The target is 6-carboxytetrahydropterin synthase from Archaea.

Target sequence: MISRRIYWRGEVSAAHRLELPYPSKCTDLHGHNYLIEIWATGELDETGMIIDYAEIKRSVSRYDHAFLNDMLEQPTAEQMAGAINESLRVPNVTELTVRVWEDRDSYAEVRWVREGH

Starting nanobody, numbered sequentially rather than by an antibody scheme: QVQLQESGGGLVQAGGSLRLSCAASGRTLRLWMMGWFRQAPGKEREFVATIGPKPSNTYYTDSVKGRFTISRDNAKNTVYLQMNSLKPDDTAVYYCAAEPPSPYPELREDEVRYWGQGTQVTVSS

In silico complex, binder last:
């Protein structure tokens, strides 16, 4: 039994303002350089790839130079990781992990496993 | 297998109203941009309306502003297009579309990942 996994990483610069029901520094406009790490496990397609790195890059680059409040329900690292994960669930991928580092100390991570795996 | 299924099309007199529905199945699309395109006979498919993952984030093509309202119900995994004050020029096949989150206010046809089958709207004079 062979298991195959690919890894991709990249950075995007994005801004956000959290909309909280209480006063907080997080309600001010903030910019971050997000490090995005992606692990995809799956089967090879007819071109010999689990998922095309260009497709990963295209999905992640949507966030570069973006205002996250215009893109996400809540402009959090958690929702960013979730949205990227959902966008990359192509048929050959059976497990997908997306980790979004908000800074050098903090990340959010979403792991998805295809039903029956 | 994500599927988008439109309903609510039909024949209506000018000035009338219709409400289109687009039910998504196979998984929830609550983190996705959703919207509508339309294609009239002999014309290219054109953008109509977008709703983002935040339901208040909506955008409309100029010809429908003030007449059409897009909304979503994430519990039902469904998007709606309320079409009021219909004109014969609104006659088209209407397609539901889904795109991952984007900084652009309108759906971009070449970035749409899932298309519905289309529902016919005919507005008689």
């Amino acid at each position: 039994m062979i298991s195959r996994r690919i890894y991709w990483r990249g950075e995007v610069s994005a801004a956000h303002r959290l909309e909280l029901p209480y006063p907080s520094k997080c309600t001010d406009l903030h910019g971050h350089n997000y490090l995005i790490e992606i692990w995809a496990t799956g089967e090879l397609d007819e071109t010999g790839m689990i998922i095309d790195y260009a497709e990963i890059k295209r999905s992640v680059s949507r966030y570069d130079h973006a205002f996250l409040n215009d893109m996400l329900e809540q402009p959090t690292a958690e929702q960013m990781a979730g949205a990227i994960n959902e966008s990359l669930r192509v048929p050959n991928v059976t497990e997908l992990t997306v980790r979004v580092w908000e800074d050098r100390d903090s990340y959010a991570e979403v792991r998805w496993v295809r039903e029956g795996h | 297998q994500v599927q988008l299924q439109e309903s609510g099309g039909g024949l209506v007199q000018a000035g009338g109203s219709l409400r289109l529905s687009c039910a998504a199945s196979g998984r929830t699309l609550r983190l996705w941009m959703m919207g509508w395109f339309r294609q009239a006979p002999g014309k290219e498919r054109e953008f109509v309306a977008t709703i983002g993952p935040k339901p208040s984030n909506t955008y409309y093509t100029d010809s429908v502003k003030g007449r059409f309202t897009i909304s979503r119900d994430n519990a039902k995994n469904t998007v709606y297009l309320q079409m009021n004050s219909l004109k014969p020029d609104d006659t088209a096949v209407y397609y539901c579309a889904a795109e991952p989150p984007s900084p652009y206010p309108e759906l971009r046809e070449d970035e749409v990942r899932y298309w519905g089958q289309g529902t016919q709207v005919t507005v008689s004079s």

Every structure and binding outcome here is a computational prediction, not a measurement.

## Mutant 1: P53K, S102L, P103E

In the binder, P53 in CDR2 rests against target M71, L72 and E73. In CDR3, S102 grazes target R62, D70 and M71, and P103 leans on M71. Against the target, these three substitutions make for a far worse predicted binder.

No reliable binding mode emerges. Losing two rigid prolines around target M71 may be responsible, but the effects cannot be separated. The starting design remains the parent sequence, which is replaced only when a mutant improves on it.

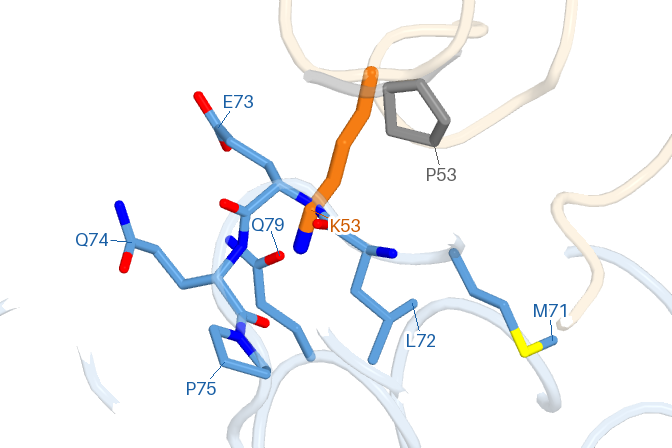
P53K overlaid on the parent pose, with the old side chain gray, the new one orange, and target M71, L72, E73 and their neighbors blue. In every panel, a dashed line is a polar contact in that particular model; the text counts only contacts that most of the models share.

## Mutant 2: P53A

This substitution changes only the proline lying against target M71, L72 and E73. Modeling suggests that, upon P53A, the binder loses affinity for the target.

Alanine keeps L72 and E73 but no longer reaches M71, so the proline ring probably supplies useful nonpolar contact in this parent.

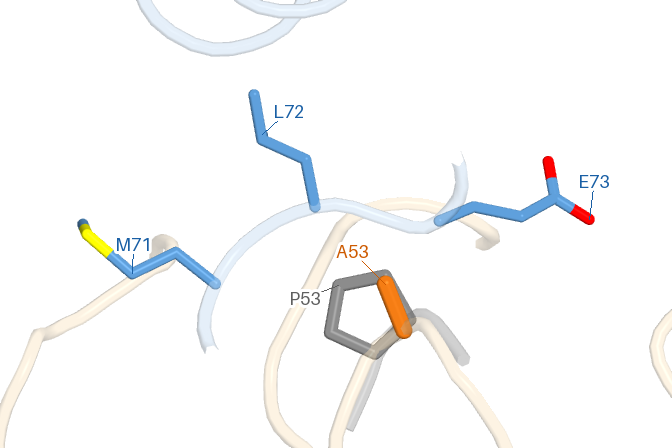
P53A beside target M71, L72 and E73.

## Mutant 3: G52R

G52 in CDR2 has no consistent contact with the target. With G52R, the binder is predicted to hold the target more firmly, and this mutant becomes the parent sequence.

The arginine lies against target D70 and hydrogen bonds to its backbone. The gain likely comes from a long hydrogen bond donor spanning a gap that glycine leaves empty.

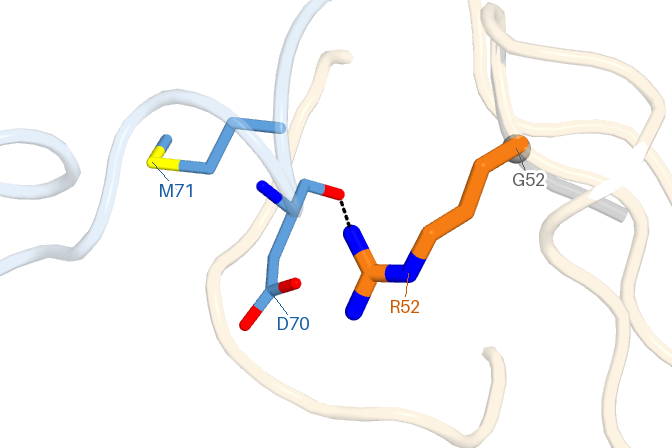
G52R beside target D70 and M71.

## Mutant 4: L31Y

L31 in CDR1 sits on a target helix, at G82, A83 and E86. L31Y makes for an essentially unchanged binder in the prediction and is not carried forward.

Tyrosine keeps those contacts and reaches target Q79, while its backbone hydrogen bonds to E86. Binder P101 loses touch with target A83, which may offset the gains.

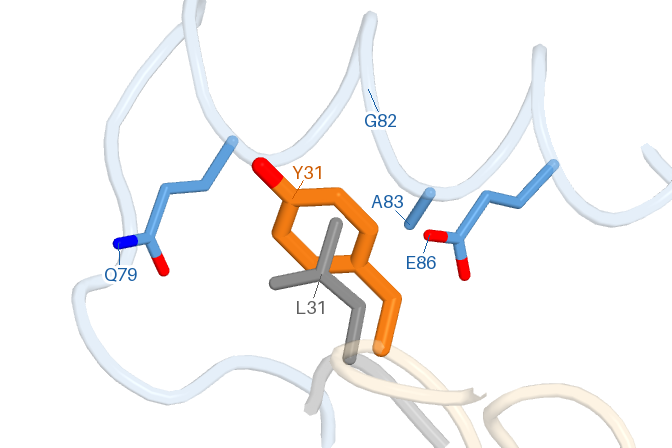
L31Y beside target Q79, G82, A83 and E86.

## Mutant 5: E99Y

E99 in CDR3 forms a salt bridge with target R62. Modeling suggests that E99Y costs the binder much of its affinity.

The mutant cannot be placed on the target with confidence. Tyrosine is neutral and bulky, and the missing charge pair is the likely cause.

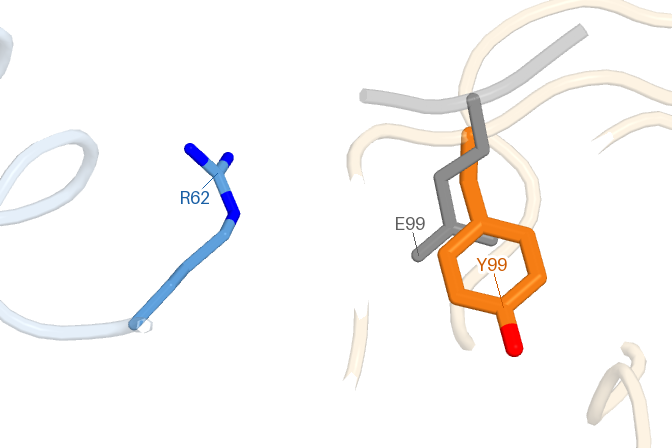
E99Y beside target R62.

## Mutant 6: R113H

R113 in CDR3 hydrogen bonds to the backbone of target S87. With R113H, the binder is expected to grip the target more firmly, and the substitution joins the parent sequence.

Histidine only brushes S87, while binder W32 gains packing against target E86. Shedding a positive charge may suit a target face carrying R58, R62 and R89, even at the price of a hydrogen bond.

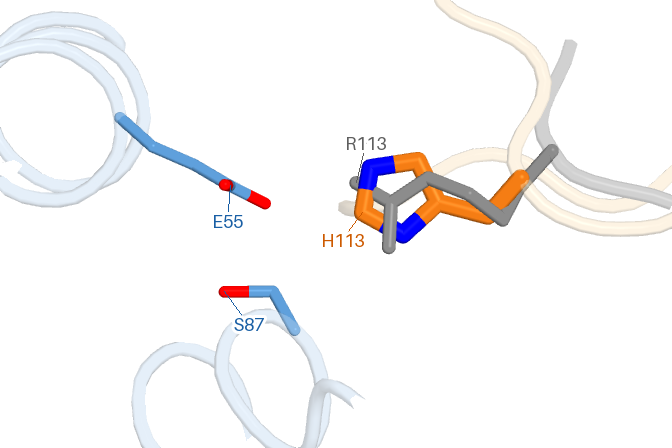
R113H beside target E55 and S87.

## Mutant 7: P53A

In the parent carrying R52 and H113, P53 still contacts target M71, L72 and E73. Here P53A makes for a much worse predicted binder.

Alanine retains only E73. Binder N57 gains a hydrogen bond to the target D70 backbone and P103 meets target R62, but L31 loses target G82 and E86. Such scattered changes suggest that the whole binder shifts.

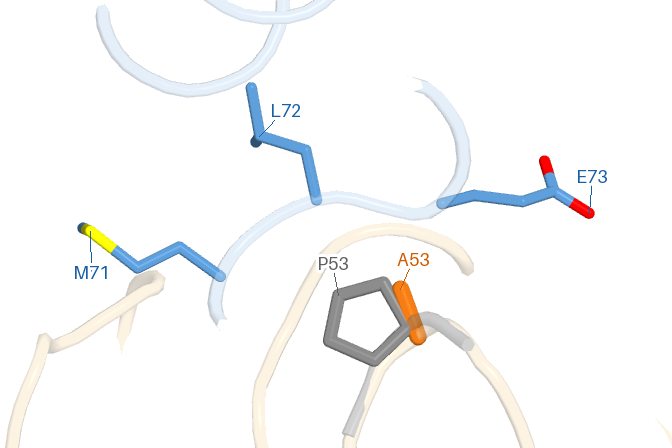
P53A with target M71, L72 and E73.

## Mutant 8: E111S

E111 in CDR3 supplies the second salt bridge to target R62. Modeling suggests that, upon E111S, affinity drops sharply.

No dependable complex is found. Serine is short and uncharged, and it appears that E99 alone is not enough, perhaps because the binder's own positive R108 also lies near R62.

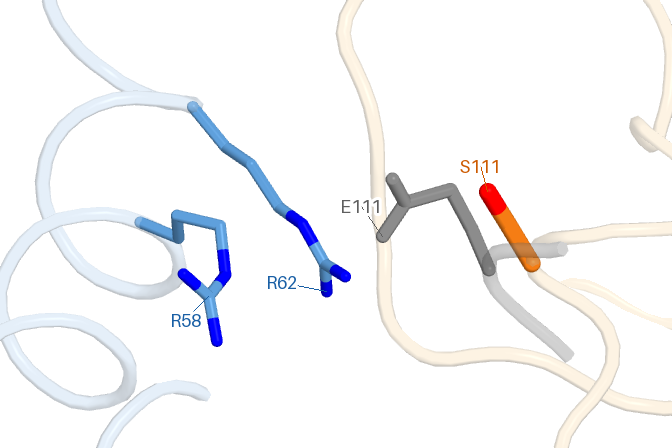
E111S beside target R58 and R62.

## Mutant 9: P100T, P101V, S102L

Binder P100 and P101 both hydrogen bond to target R62 through their backbones. P100 also presses on target R62 and S87, and P101 on M71 and A83, while S102 skims R62 and M71. With all three replaced, the binder is predicted to hold the target far less firmly.

Its placement becomes uncertain. The prolines plausibly hold the CDR3 backbone in shape for R62, though no single substitution can be blamed.

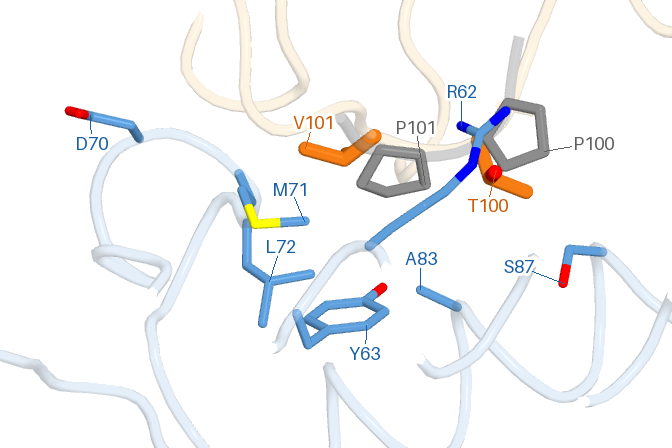
P100T and P101V overlaid on the parent pose, near target R62, M71, A83 and S87.

## Mutant 10: L31Y

With H113 now in the parent sequence, L31 touches target Q79 as well as G82, A83 and E86. In this setting, L31Y makes for a far worse modeled binder.

Tyrosine covers the same four residues. The backbones of binder R30 and Y31 gain hydrogen bonds to E86, and binder R27 bonds to the target R89 backbone. However, R52 loses its packing on target D70, and P53 on target M71. Fitting the larger ring may come at the expense of CDR2.

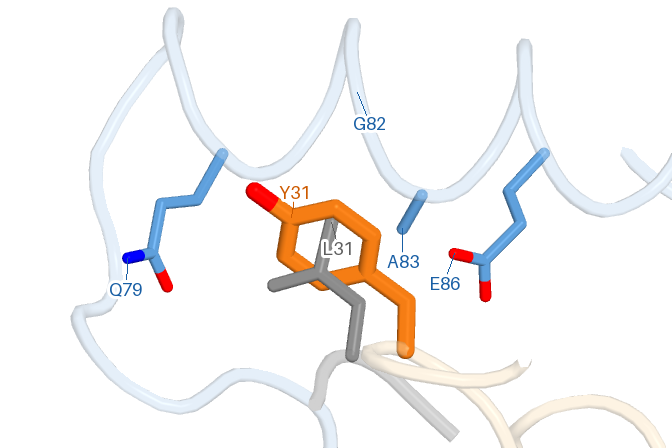
L31Y with target Q79, G82, A83 and E86.

## Mutant 11: N57D, P100I, S102M

N57 in CDR2 lightly contacts target D70. Binder P100 meets target R62 and S87, with a backbone hydrogen bond to R62, and S102 grazes R62 and M71. Modeling suggests a large loss of affinity upon these substitutions.

There is no trustworthy bound structure to inspect. Repulsion between the new aspartate and target D70, or a looser CDR3, could each contribute.

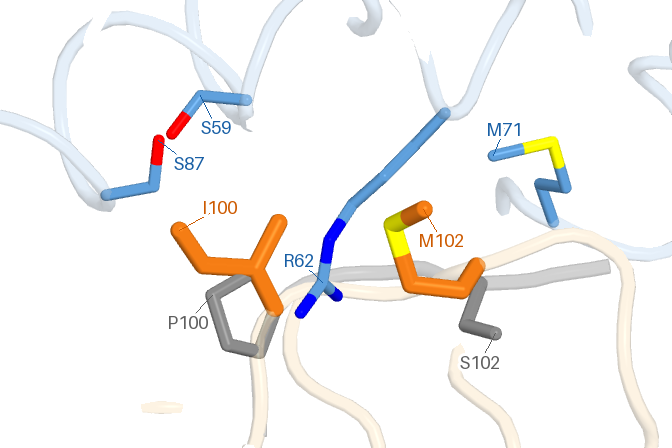
P100I and S102M overlaid on the parent pose, near target S59, R62, M71 and S87.

## Mutant 12: L31H

Binder L31 lies across target Q79, G82, A83 and E86. With L31H, the binder's predicted hold is much weaker.

Histidine touches the same residues, but binder P100 and P101 lose their backbone hydrogen bonds to target R62, and P101 leaves A83. The more polar ring may unsettle the neighboring CDR3.

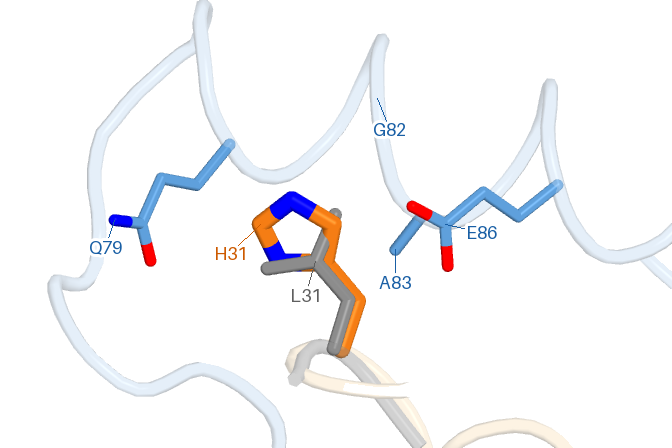
L31H beside target Q79, G82, A83 and E86.

## Mutant 13: T28Y

T28 in CDR1 makes only glancing contact with target E86. T28Y makes for a far poorer binder in the prediction.

Tyrosine is just as peripheral, and binder N57 gains a hydrogen bond to the target D70 backbone. The contacts do not explain the loss.

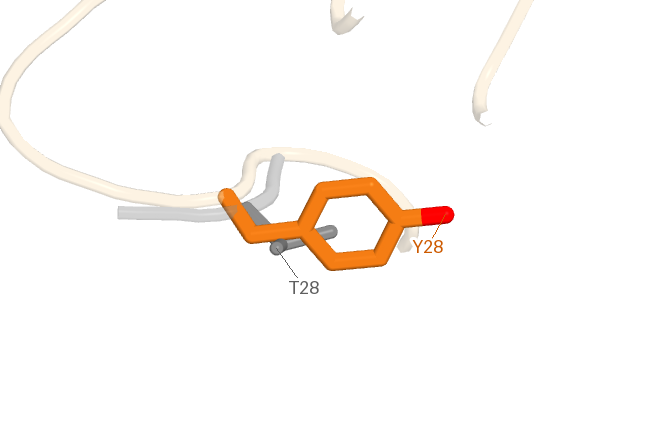
T28Y, with no target residue near enough to be drawn.

## Mutant 14: R52Y

Binder R52 rests on target D70 and hydrogen bonds to its backbone. Modeling suggests that, upon R52Y, the binder loses affinity.

Tyrosine contacts target D70 and M71 but lacks that bond. Binder N57 picks up a bond to the same backbone, apparently without compensating. Arginine's reach and hydrogen bonding thus seem to matter more than bulk alone.

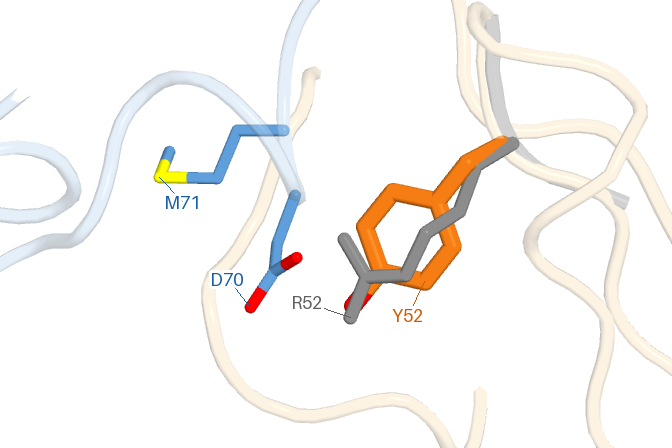
R52Y beside target D70 and M71.

## Mutant 15: E99L

Leucine replaces the glutamate at binder position 99, a salt bridge partner of target R62. With E99L, the binder is expected to hold the target far less firmly.

No convincing binding mode appears. An aromatic and an aliphatic replacement fare alike, which points to the negative charge as the important feature.

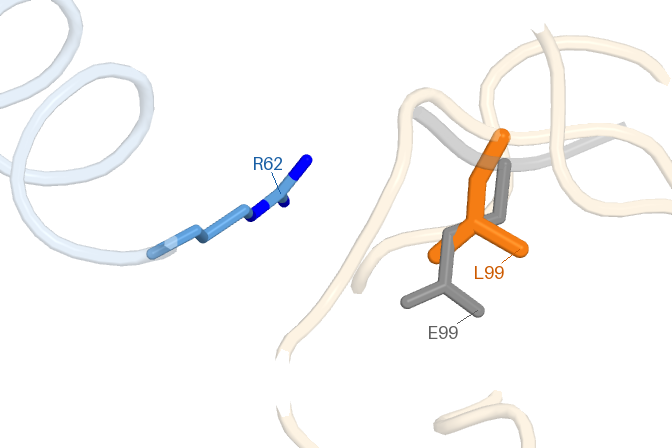
E99L beside target R62.

## Mutant 16: L31Y, W32Y, P53A

Binder L31 covers target Q79, G82, A83 and E86. Its neighbor W32 contacts target E86 and S87 and hydrogen bonds to E86, while P53 rests on target M71, L72 and E73. Together, the substitutions make for a far better predicted binder, which becomes the parent sequence.

Both tyrosines keep their predecessors' packing, and the backbones of binder R30 and Y31 now bond to target E86, in place of the hydrogen bonds from W32 and R27. A53 has no stable target contact, and R30 loses its salt bridge to target E73. Binder K54 settles against E73, and E99 adds packing on target R62.

Neither L31Y nor P53A helps alone, and W32Y is untested alone. One possibility is that smaller residues at 32 and 53 let the binder reseat around Y31, but the credit belongs to the combination.

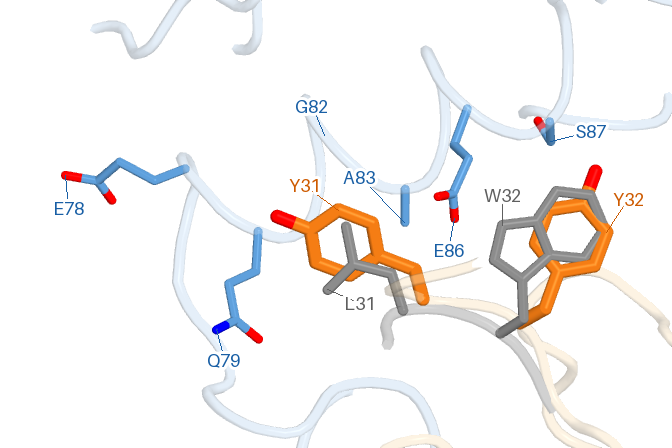
L31Y and W32Y beside target E78, Q79, G82, A83, E86 and S87.

## Mutant 17: P100Y

Binder P100 sits against target R62 and S87, its backbone hydrogen bonded to R62. Modeling suggests that, upon P100Y, the binder loses much of its affinity.

Tyrosine keeps the packing but not the bond. Binder R27 gains contacts with target E86 and R89, yet R30 loses its backbone bond to E86 and Y31 leaves target Q79. As in the other P100 mutants, proline's backbone constraint is probably missed.

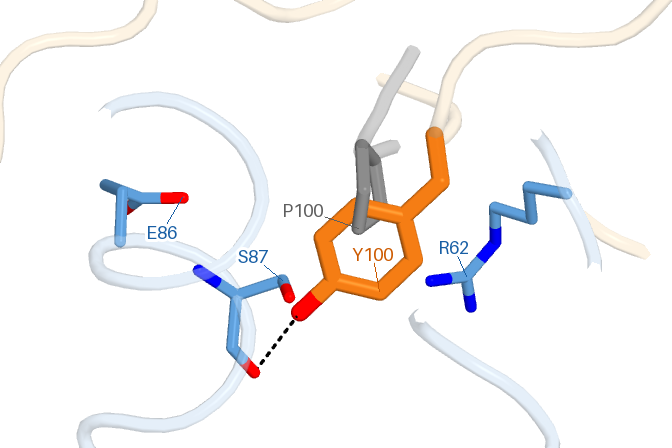
P100Y beside target R62, E86 and S87.

## The resulting design

Mutant 16 is the best overall and is predicted to bind far better than the starting nanobody. It carries L31Y, W32Y, G52R, P53A and R113H.

Final sequence: QVQLQESGGGLVQAGGSLRLSCAASGRTLRYYMMGWFRQAPGKEREFVATIRAKPSNTYYTDSVKGRFTISRDNAKNTVYLQMNSLKPDDTAVYYCAAEPPSPYPELREDEVHYWGQGTQVTVSS

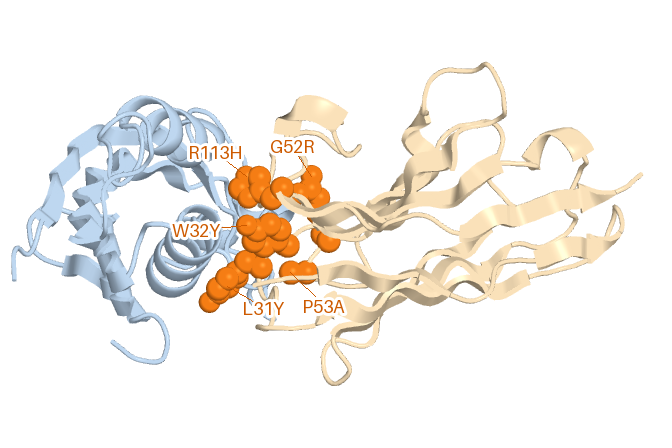
The final complex, with the target pale blue, the binder pale orange, and side chains that differ from the start as orange spheres.

## What the target wants

The predictions favor a CDR3 built around target R62, with acidic side chains at 99 and 111 for salt bridges. Prolines at 100 and 101 offer R62 their backbone while covering target M71, A83 and S87. At binder position 52, arginine is preferred and reaches the target D70 backbone, whereas at 113 histidine does better than arginine. On the target helix from Q79 to S87, tyrosines at 31 and 32 are favored as a set with alanine at 53.

The predictions argue against neutralizing either CDR3 glutamate that pairs with R62, replacing the CDR3 prolines at the interface, or introducing L31H, T28Y or R52Y. L31Y and P53A are best avoided as single substitutions, since their predicted effects depend on the rest of the binder.